Mutating an antibody Fv against a WG repeat-containing protein

The surface this antibody covers, on a WG repeat-containing protein from Flavobacteriia, is built mostly from strands and their connecting loops. One part presents lysines and tyrosines. Beside it lies a more hydrophobic stretch of leucine, valine, alanine and isoleucine, along with a tryptophan.

Target sequence: MKKYLLLLLLSVSLNGMAQEKNHYKKVFNYGEYKTDWALVQNITGTYGFINKEGKEVVPAIYLKIYPFETHKNKKYALIKNVAGAYGFIDENGQEAVKAIYWKKEEATQQLTMLTKK

Starting binder, an Fv of heavy and light variable domains: VH: EVQLVQSGAEVKKPGESLKISCKGSGYTSDDQLIGWVRQMPGKGLEWMGIIDFEDSEARYSPSFQGQVTISADKSITTAYLQWSSLKASDTAMYYCARGGDKEPTGFAYWGQGTLVTVSS VL: DIVMTQTPLSSPVTLGQPASISCRSSQSLLHINGQTYLSWLQQRPGQPPRLLIYKVSNRASGVPDRFSGSGAGTDFTLKISRVEAEDVGVYYCMQTTQLPYTFGGGTKVEIK

Co-folded model of the target and the binder:
């Protein structure tokens, strides 16, 4: 009990120091979007993800990242880039649907086509 | 037709507040981004920030963070640029701009500009 | 921040002759999605800016074909094949690949 609390406090403290050194405006709680990932917001207001080692697994370049949703037994998150275009990232942080679609519905259609193959 | 119509010219003194507007018409998209651009007299263009009408969340250039407030009223398709305390160095032309329907980031549509003059 | 550097600062041109404007960025404008969000704007005297070119080489609606854009990575060019009197003004490159968006310093085109 005390050992787990100390490890939790150490983890939170180390993440806080990493946040400040990496110049994030905000670091959200781990696990809100995906296990072991924390949403981060950089100074210009764009979003990405870091893992528990503090490595950017998704670069902080998106205007908005939506919650992960299940599509055919895999999870994808809708994203909106600084161009205002929509796409989807997969659980590896890669754009499974490139962010080049100007409507959410267009990007979703592309995801549906990809997941039906 | 898409139009961005800005509020009229302003003559102000240092320390006064100001809120200028950019009203869009000819479209009703909750996905639109509206940018604000400053042009100081005889100078180039400076991007101040953007606002996303989907969630009314603004993003600022570091040079303007904390200097101005960008906001929106989605119900009347209007973006705002606001100062709590004007400085003489805020004297400039201010433009709002929107991307085109085929290329949202190209700034295909521009307002006519709002001249703000701040002098003692 | 991506710094955009335009040359020349001023381009006096004989009517009917070509003009060429360079824009260089401090880092690649290639977006992670494979697009390059480099635009060119024209500002005629006393007017708001006007979009000429988007995504490097695509002409905006109503822009004459004497305007062409080219380039990749960090090095971009706007060409006017035959300058007309109405082309007088200041030309800006702009990147929207990442925030903050940034403009070049401008190039004044004028008839000599």
């Amino acid at each position: 009990m005390k050992k787990y609390l100390l490890l939790l406090l150490l983890s939170v403290s180390l993440n806080g120091m990493a946040q400040e050194k990496n110049h994030y405006k905000k670091v959200f709680n781990y696990g809100e979007y995906k296990t072991d990932w924390a949403l981060v917001q950089n100074i210009t207001g764009t979003y990405g993800f870091i893992n528990k080692e503090g490595k950017e697994v998704v670069p902080a370049i998106y205007l908005k990242i939506y919650p992960f949703e299940t599509h055919k037994n895999k999870k994808y998150a809708l994203i909106k880039n600084v161009a205002g275009a929509y796409g989807f990232i997969d659980e590896n942080g890669q754009e499974a649907v490139k962010a080049i679609y100007w409507k959410k519905e267009e990007a979703t259609q592309q995801l549906t086509m990809l997941t039906k193959k | 037709e898409v139009q961005l119509v800005q509020s009229g010219a302003e003559v102000k003194k240092p320390g006064e507040s100001l809120k200028i507007s950019c009203k869009g018409s000819g479209y009703t998209s909750d996905d639109q981004l509206i940018g604000w651009v400053r042009q100081m007299p005889g100078k180039g263009l400076e991007w101040m920030g953007i606002i996303d009408f989907e969630d009314s969340e603004a993003r600022y250039s570091p040079s303007f963070q904390g200097q101005v407030t960008i906001s929106a009223d989605k119900s009347i398709t209007t973006a705002y640029l606001q100062w709590s305390s004007l400085k003489a160095s805020d004297t400039a032309m201010y433009y709002c701009a929107r991307g085109g329907d085929k290329e949202p980031t190209g700034f295909a549509y521009w307002g006519q500009g709002t001249l703000v003059t701040v002098s003692s | 921040d991506i710094v955009m550097t335009q040359t020349p600062l001023s381009s006096p041109v004989t009517l009917g002759q070509p003009a060429s404007i360079s824009c260089r960025s401090s880092q690649s404008l290639l977006h992670i999605n494979g697009q390059t969000y480099l635009s060119w704007l024209q500002q005629r005297p006393g007017q708001p800016p006007r979009l000429l070119i988007y995504k490097v080489s695509n002409r905006a609606s109503g822009v004459p074909d004497r305007f062409s854009g080219s380039g990749a990575g960090t090095d971009f060019t706007l060409k006017i094949s035959r300058v007309e009197a109405e082309d007088v003004g200041v030309y800006y490159c702009m990147q929207t690949t990442q925030l903050p968006y940034t403009f070049g310093g401008g190039t004044k085109v004028e008839i000599k």

All structures and outcomes described here are computed, not measured. Residues are numbered sequentially along each chain, not by an antibody convention. Binder residues are labelled heavy or light, and all others belong to the target.

At the start, acidic side chains in the binder's CDR-H2 loop face the target's lysines, CDR-H3 lies against target Ala83 and Trp102, and CDR-L3 meets target Thr46 and Val82. Each round mutates the parent, meaning the best design so far.

Round 1. The predicted affinity for light Thr96→Ala is essentially unaltered. The threonine, in CDR-L3, only grazes target Val82, and the smaller alanine grazes Val82 and Ala83, so little packing is at stake. Elsewhere, heavy Glu54 loses its hydrogen bond to target Tyr86. The starting design remains the parent.

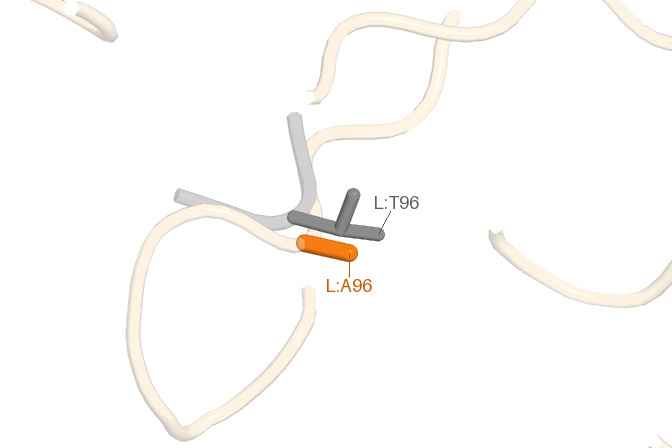
Light Thr96→Ala, with the old side chain gray and the new one orange; target residues, blue in these close-ups, are too distant to appear here. Dashes in these pictures mark polar contacts in a single prediction; only those that persist from model to model count as bonds in the text.

Round 2. Benchmarked against the parent, the light Leu99→Asp variant ranks far lower for predicted binding. This CDR-L3 leucine rests against target Thr46 and Val82, whereas the aspartate variant cannot be placed reliably on the target. A likely reason is the cost of pulling a carboxylate out of water to face largely nonpolar groups. The leucine stays.

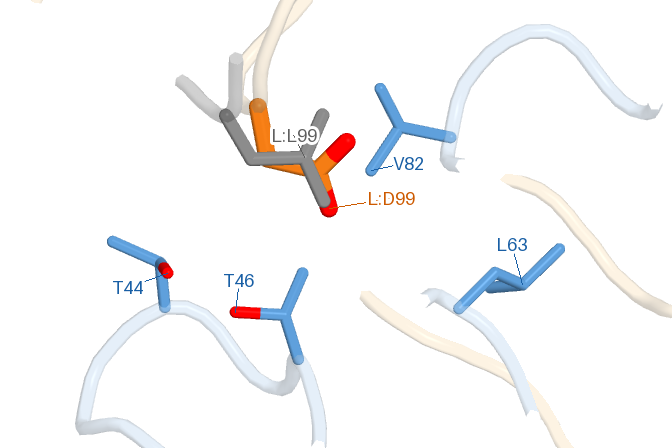
Light Leu99→Asp beside target Thr44, Thr46, Leu63 and Val82.

Round 3. For heavy Pro104→Phe/light Ile32→Tyr, no appreciable effect on affinity is expected. In CDR-H3, the proline's packing against target Trp102 dwindles to a glancing contact. In CDR-L1, the tyrosine keeps the isoleucine's contact with target Ile61 and also reaches Pro59 and Glu95. Heavy Glu54 gains a salt bridge to target Lys64, but heavy Thr105 leaves Ala83 and light Leu99 leaves Thr46. Gains and losses may cancel, and neither mutation is kept.

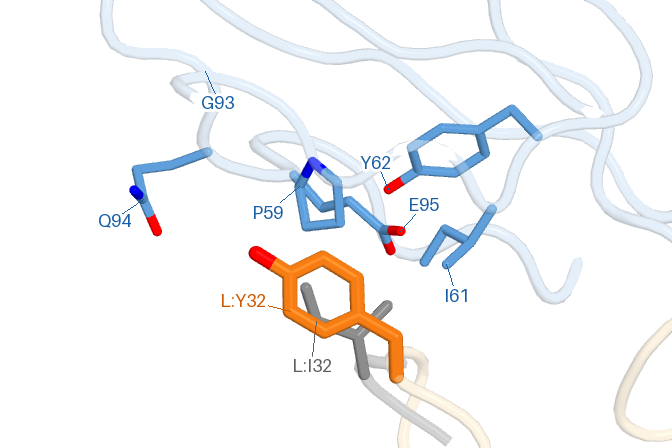
Light Ile32→Tyr, with target residues including Pro59, Ile61 and Glu95.

Round 4. After heavy Leu33→Ile/Thr105→Val, the binder is predicted to gain affinity over the parent. The CDR-H1 isoleucine sits against target Leu63, as the leucine does, while the CDR-H3 valine gives up the threonine's contact with target Ala83. These contacts do not explain the gain. The loops may be better supported internally, but neither mutation can be credited separately. Both pass into the new parent.

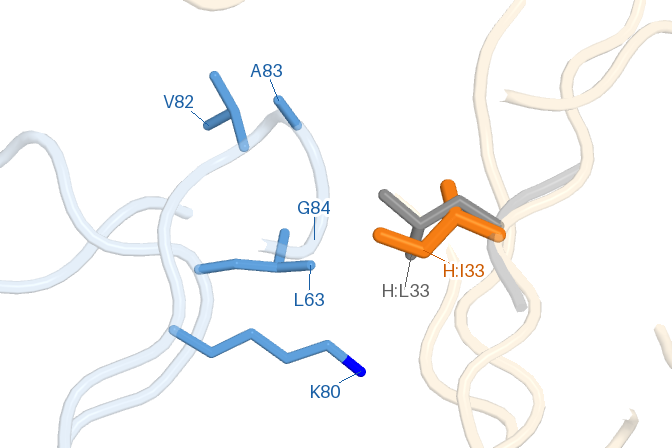
Heavy Leu33→Ile near target Leu63, Lys80, Val82, Ala83 and Gly84.

Round 5. Taken alone, heavy Asp55→Tyr is expected to make the binder hold the target far less tightly than the parent does. The CDR-H2 aspartate forms a salt bridge with target Lys64. Tyrosine lies against that lysine but cannot balance its charge, which probably accounts for the drop. Heavy Ile33 and Pro104 also lose packing with target Leu63 and Ala85, respectively, although heavy Val105 reaches Ala83. The aspartate is retained.

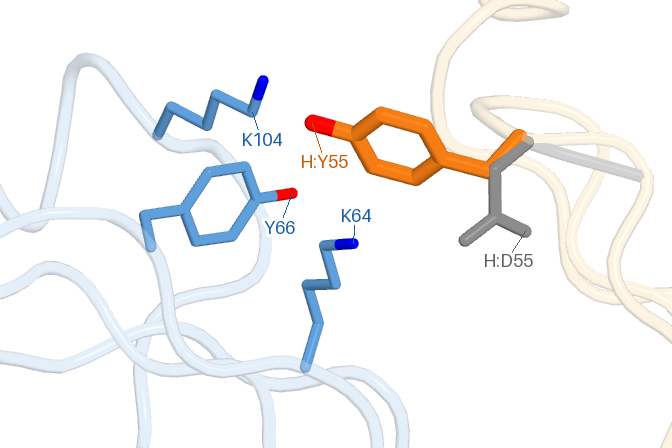
Heavy Asp55→Tyr with target Lys64, Tyr66 and Lys104.

Round 6. Applied to this binder, heavy Asp101→Arg is predicted to be severely detrimental to binding. The CDR-H3 aspartate merely brushes target Trp102, yet with arginine no dependable bound arrangement emerges. So slight a contact cannot explain the loss. A long, positive side chain may be unwelcome near target Lys80, or the aspartate may help shape its own loop. The parent is unchanged.

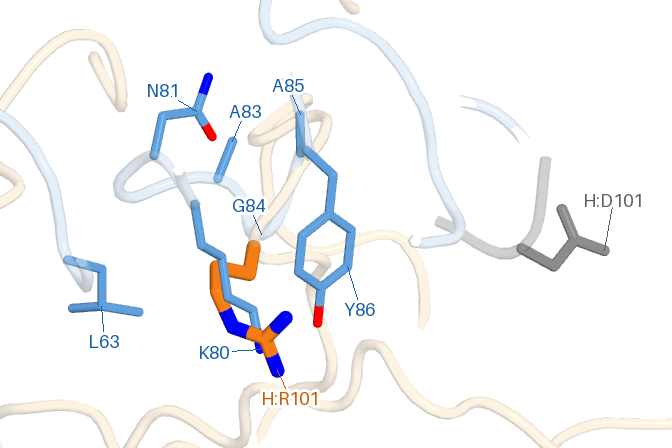
Heavy Asp101→Arg, overlaid on the parent's pose, with target residues including Lys80, Ala83 and Tyr86.

Round 7. The predicted affinity for light Leu99→Gly is badly compromised. Glycine removes the side chain that covers target Thr46 and Val82, and the modelled complex becomes uncertain. No charge is introduced this time, which suggests that the leucine's packing matters in itself, though glycine may also loosen CDR-L3. The mutation is dropped.

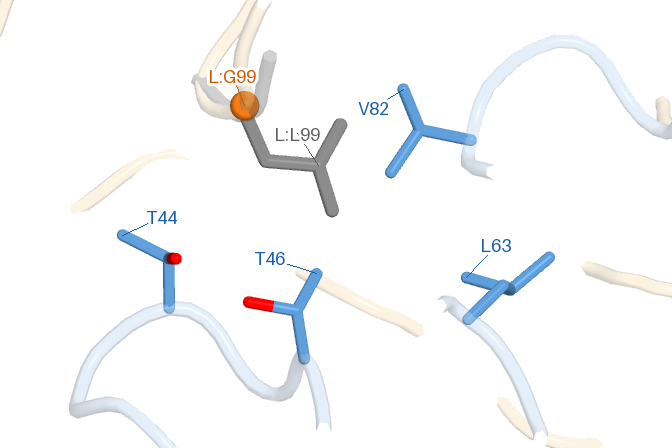
Light Leu99→Gly, overlaid on the parent's pose, with target Thr44, Thr46, Leu63 and Val82.

Round 8. Set against the parent, the heavy Lys102→Glu variant ranks lower for predicted binding. The CDR-H3 lysine skims target Trp102, and the glutamate makes no lasting contact. Heavy Asp31 loses its hydrogen bond to target Tyr86, and heavy Ile33 and Pro104 come away from Leu63 and Ala85, while heavy Val105 picks up Ala83. The charge reversal seems to act indirectly, by shifting how the loops sit. The lysine stays.

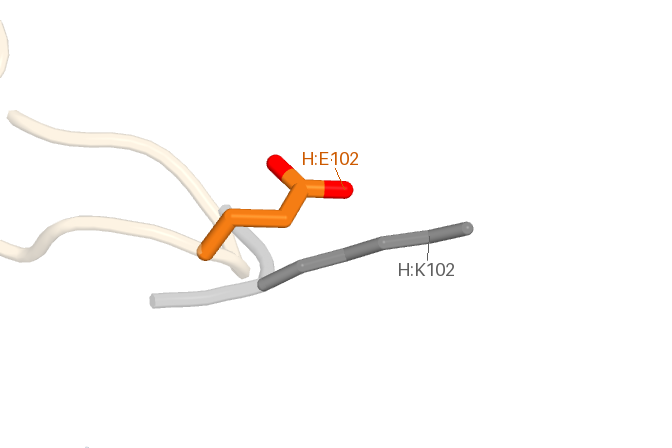
Heavy Lys102→Glu, with no target residue near enough to be drawn.

Round 9. The expected effect of heavy Glu54→Phe on affinity is strongly detrimental. This CDR-H2 glutamate makes hydrogen bonds with target Tyr66 and Tyr86 and salt bridges with Lys80 and Lys104. A phenyl ring can supply neither kind of interaction, which is probably why the variant has no trustworthy position on the target. The glutamate is kept.

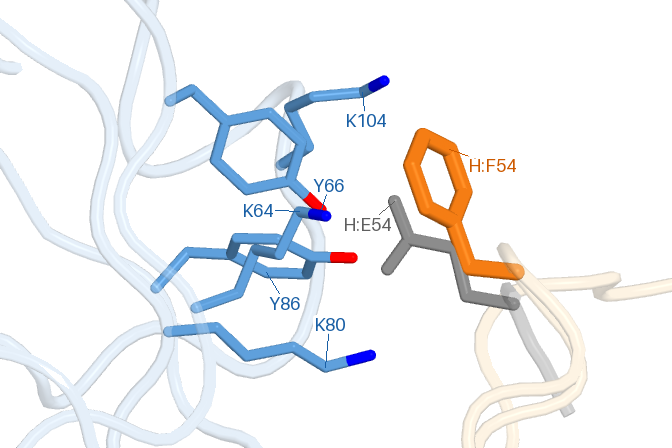
Heavy Glu54→Phe among target Lys64, Tyr66, Lys80, Tyr86 and Lys104.

Round 10. After light Leu99→Lys, the binder is predicted to show a large loss in affinity relative to the parent. The leucine's fit against target Thr46 and Val82 gives way to a complex too uncertain to interpret. Lysine has a hydrocarbon stem, but its unbranched shape and charged tip presumably make it a poor substitute. The parent stands.

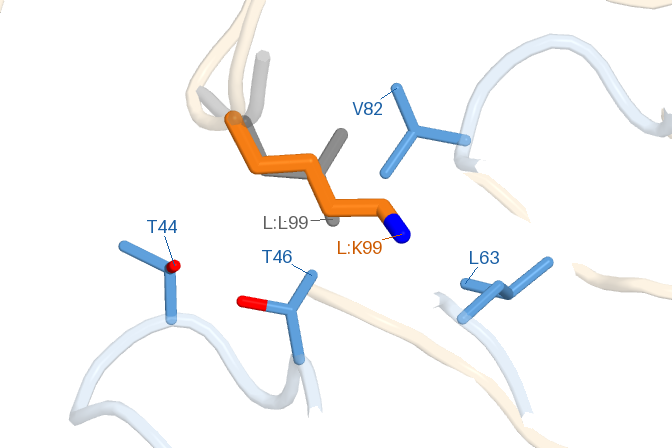
Light Leu99→Lys, overlaid on the parent's pose, near target Thr44, Thr46, Leu63 and Val82.

Round 11. On its own, light Leu99→Trp gives a variant expected to bind far less tightly than the parent. No reliable binding geometry replaces the leucine's contacts with target Thr46 and Val82. Hydrophobicity alone is apparently not enough. Together with aspartate, glycine and lysine, the bulky tryptophan points to a site that suits a medium-sized aliphatic side chain. Leucine again remains.

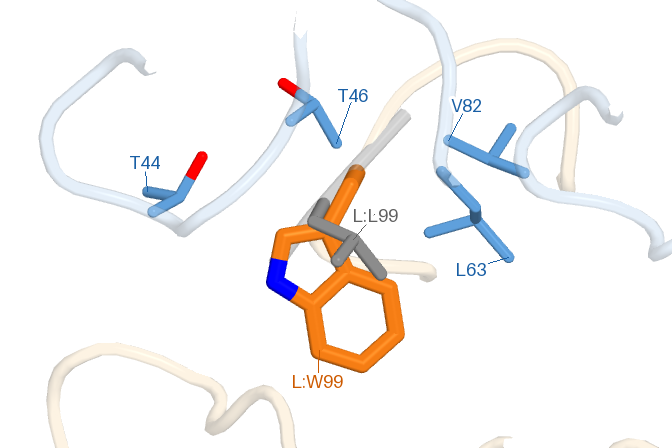
Light Leu99→Trp beside target Thr44, Thr46, Leu63 and Val82.

Round 12. In this binder, heavy Gly106→Pro is predicted to be beneficial for binding. The CDR-H3 glycine has no persistent contact with the target, while the proline ring settles against target Ala83, a small nonpolar partner. Proline also restricts the backbone, so it may reduce the cost of ordering the loop on binding. This variant becomes the parent.

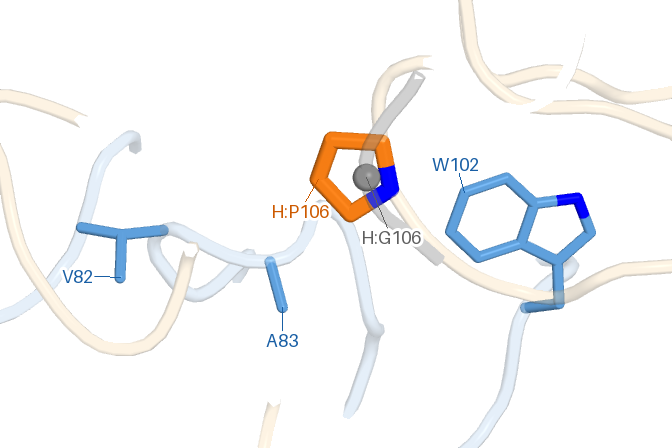
Heavy Gly106→Pro, with the earlier binder overlaid on the variant's pose, near target Val82, Ala83 and Trp102.

Round 13. The predicted affinity for heavy Pro104→Trp/light Ile32→His is greatly compromised. The tryptophan keeps the proline's contact with target Trp102, spreads over Ala83, Gly84 and Ala85, and hydrogen-bonds to the Ala83 backbone. The histidine retains target Ile61 and adds Pro59, and the backbone of heavy Asp101 gains a hydrogen bond to Trp102. However, heavy Pro106 loses Ala83. The added contacts may come at the price of a distorted loop, though either mutation could be responsible. Both are discarded.

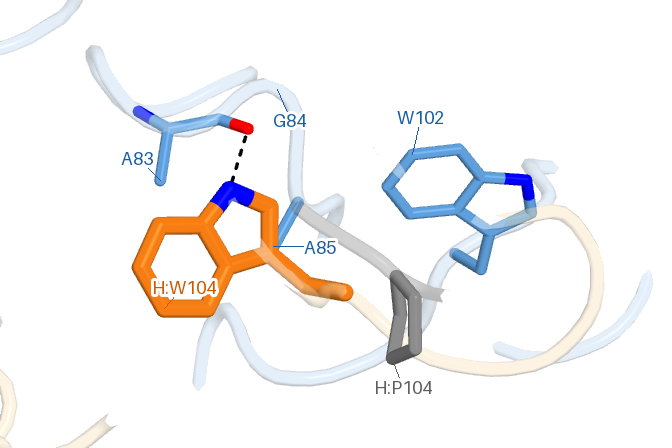
Heavy Pro104→Trp with target Ala83, Gly84, Ala85 and Trp102.

Round 14. Compared with the parent, the light His31→Asn variant ranks higher for predicted binding. The CDR-L1 histidine leans on target Asn81, whereas the asparagine has no stable target contact, so the contacts offer no explanation. Perhaps the smaller side chain relieves crowding or avoids partly burying a polar ring. The mutation is carried forward.

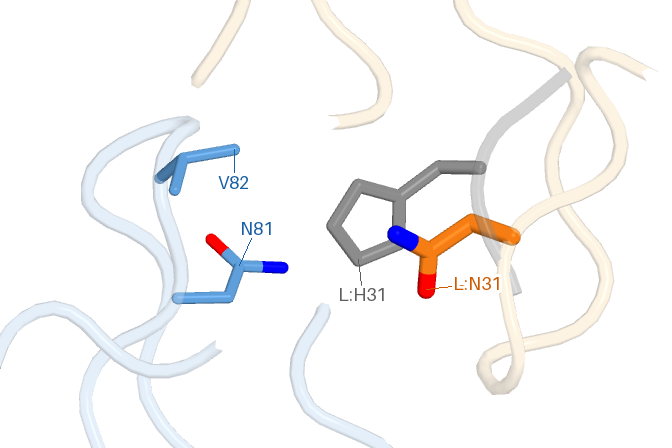
Light His31→Asn near target Asn81 and Val82.

Round 15. From heavy Ile33→Thr/Asp52→Ser, little or no effect on affinity is expected. In this parent the isoleucine lies against target Lys80, and the CDR-H2 aspartate forms a salt bridge with it. Threonine only brushes target Leu63 and Lys80, and serine holds no contact. The backbones of heavy Asp31 and Gly100 gain hydrogen bonds to Lys80 and Trp102, respectively, while heavy Ser29 and Lys102 leave Trp102 and heavy Pro104 leaves Ala85. The new bonds may offset the losses. The parent is retained.

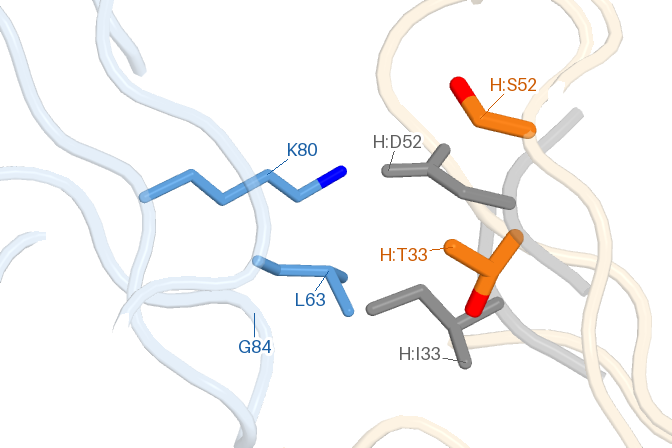
Heavy Ile33→Thr/Asp52→Ser with target Leu63, Lys80 and Gly84.

Round 16. After heavy Arg59→Asn/Pro104→Tyr, the binder is predicted to lose affinity relative to the parent. The CDR-H2 arginine stretches along target Thr44, Gly45 and Leu63, hydrogen-bonding to the backbones of the latter two. The shorter asparagine bonds only to the Thr44 backbone. The tyrosine trades the proline's contact with target Ala85 for Ala83 and Trp102. Heavy Glu57 also loses Gln41 and Tyr47, and heavy Ser29 loses Trp102, though heavy Asp55 adds packing against Lys64. The arginine's lost reach is a plausible cause, but is not tested separately. Neither mutation is kept.

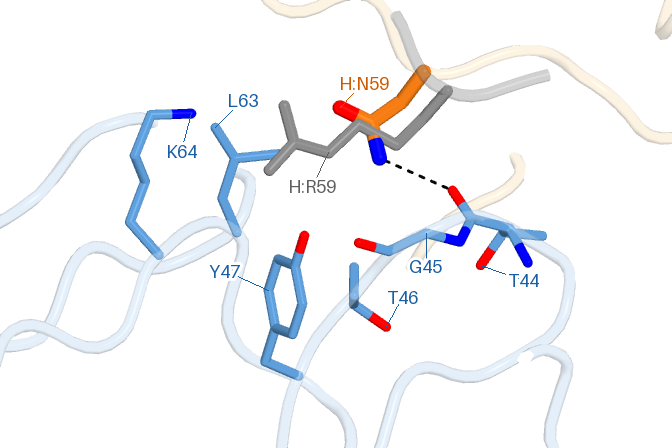
Heavy Arg59→Asn, with target residues including Thr44, Gly45, Tyr47 and Leu63.

Round 17. Taken alone, light Thr96→Ala is now expected to make the binder hold the target more tightly than the parent does. As in round 1, a faint contact with target Val82 becomes faint contacts with Val82 and Ala83. This time, light Asn33 gains packing against target Ala99, and heavy Glu54 loses no hydrogen bond. The different outcome may therefore reflect the mutations accumulated around it. The alanine is adopted.

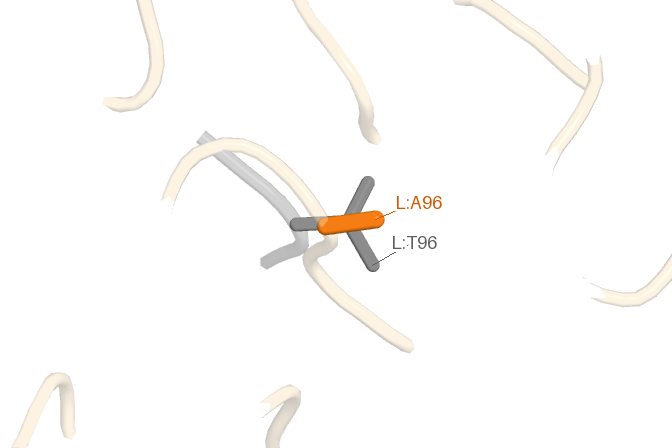
Light Thr96→Ala, with no target residue close enough to be shown.

The best design overall combines heavy Leu33→Ile/Thr105→Val/Gly106→Pro with light His31→Asn/Thr96→Ala. It ranks far above the starting design for predicted binding, and its interface is modelled with confidence.

Final sequence: VH: EVQLVQSGAEVKKPGESLKISCKGSGYTSDDQIIGWVRQMPGKGLEWMGIIDFEDSEARYSPSFQGQVTISADKSITTAYLQWSSLKASDTAMYYCARGGDKEPVPFAYWGQGTLVTVSS VL: DIVMTQTPLSSPVTLGQPASISCRSSQSLLNINGQTYLSWLQQRPGQPPRLLIYKVSNRASGVPDRFSGSGAGTDFTLKISRVEAEDVGVYYCMQATQLPYTFGGGTKVEIK

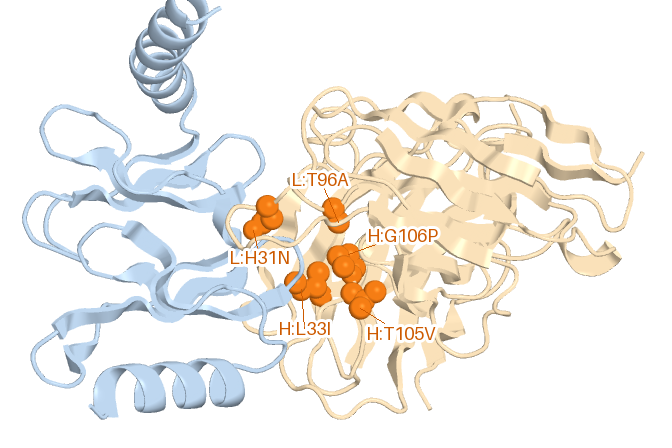
The whole final complex, with the target pale blue, the binder pale orange and the side chains that differ from the start as orange spheres.

Against this target, the predictions favor an acidic CDR-H2 opposite the lysines. Heavy Glu54 engages target Tyr66, Lys80, Tyr86 and Lys104, and heavy Asp55 pairs with Lys64. The salt bridge from heavy Asp52 appears more dispensable, at least alongside threonine at heavy position 33. Heavy Asp31 and Glu57 add hydrogen bonds, and the long heavy Arg59, which reaches the target's backbone, seems worth keeping.

On the hydrophobic stretch, the predictions favor compact nonpolar side chains: leucine at light 99 against target Thr46 and Val82, and proline at heavy 106 against Ala83. Heavy Ile33 covers target Leu63, heavy Pro104 meets Ala85 and Trp102, and light Asn33 and Tyr101 hydrogen-bond to the backbones of Ala99 and Val82. Smaller residues at light 31 and, in the final context, light 96 also help despite making little contact.

The predictions argue against aromatic replacements for the acids at heavy 54 and 55, charge reversals at heavy 101 and 102, and a charged, tiny or bulky residue at light 99. Aromatics at heavy 104, tried only alongside other mutations, bring no improvement. Predicted affinity here rises through modest changes that leave the charge pairs and the leucine's packing in place.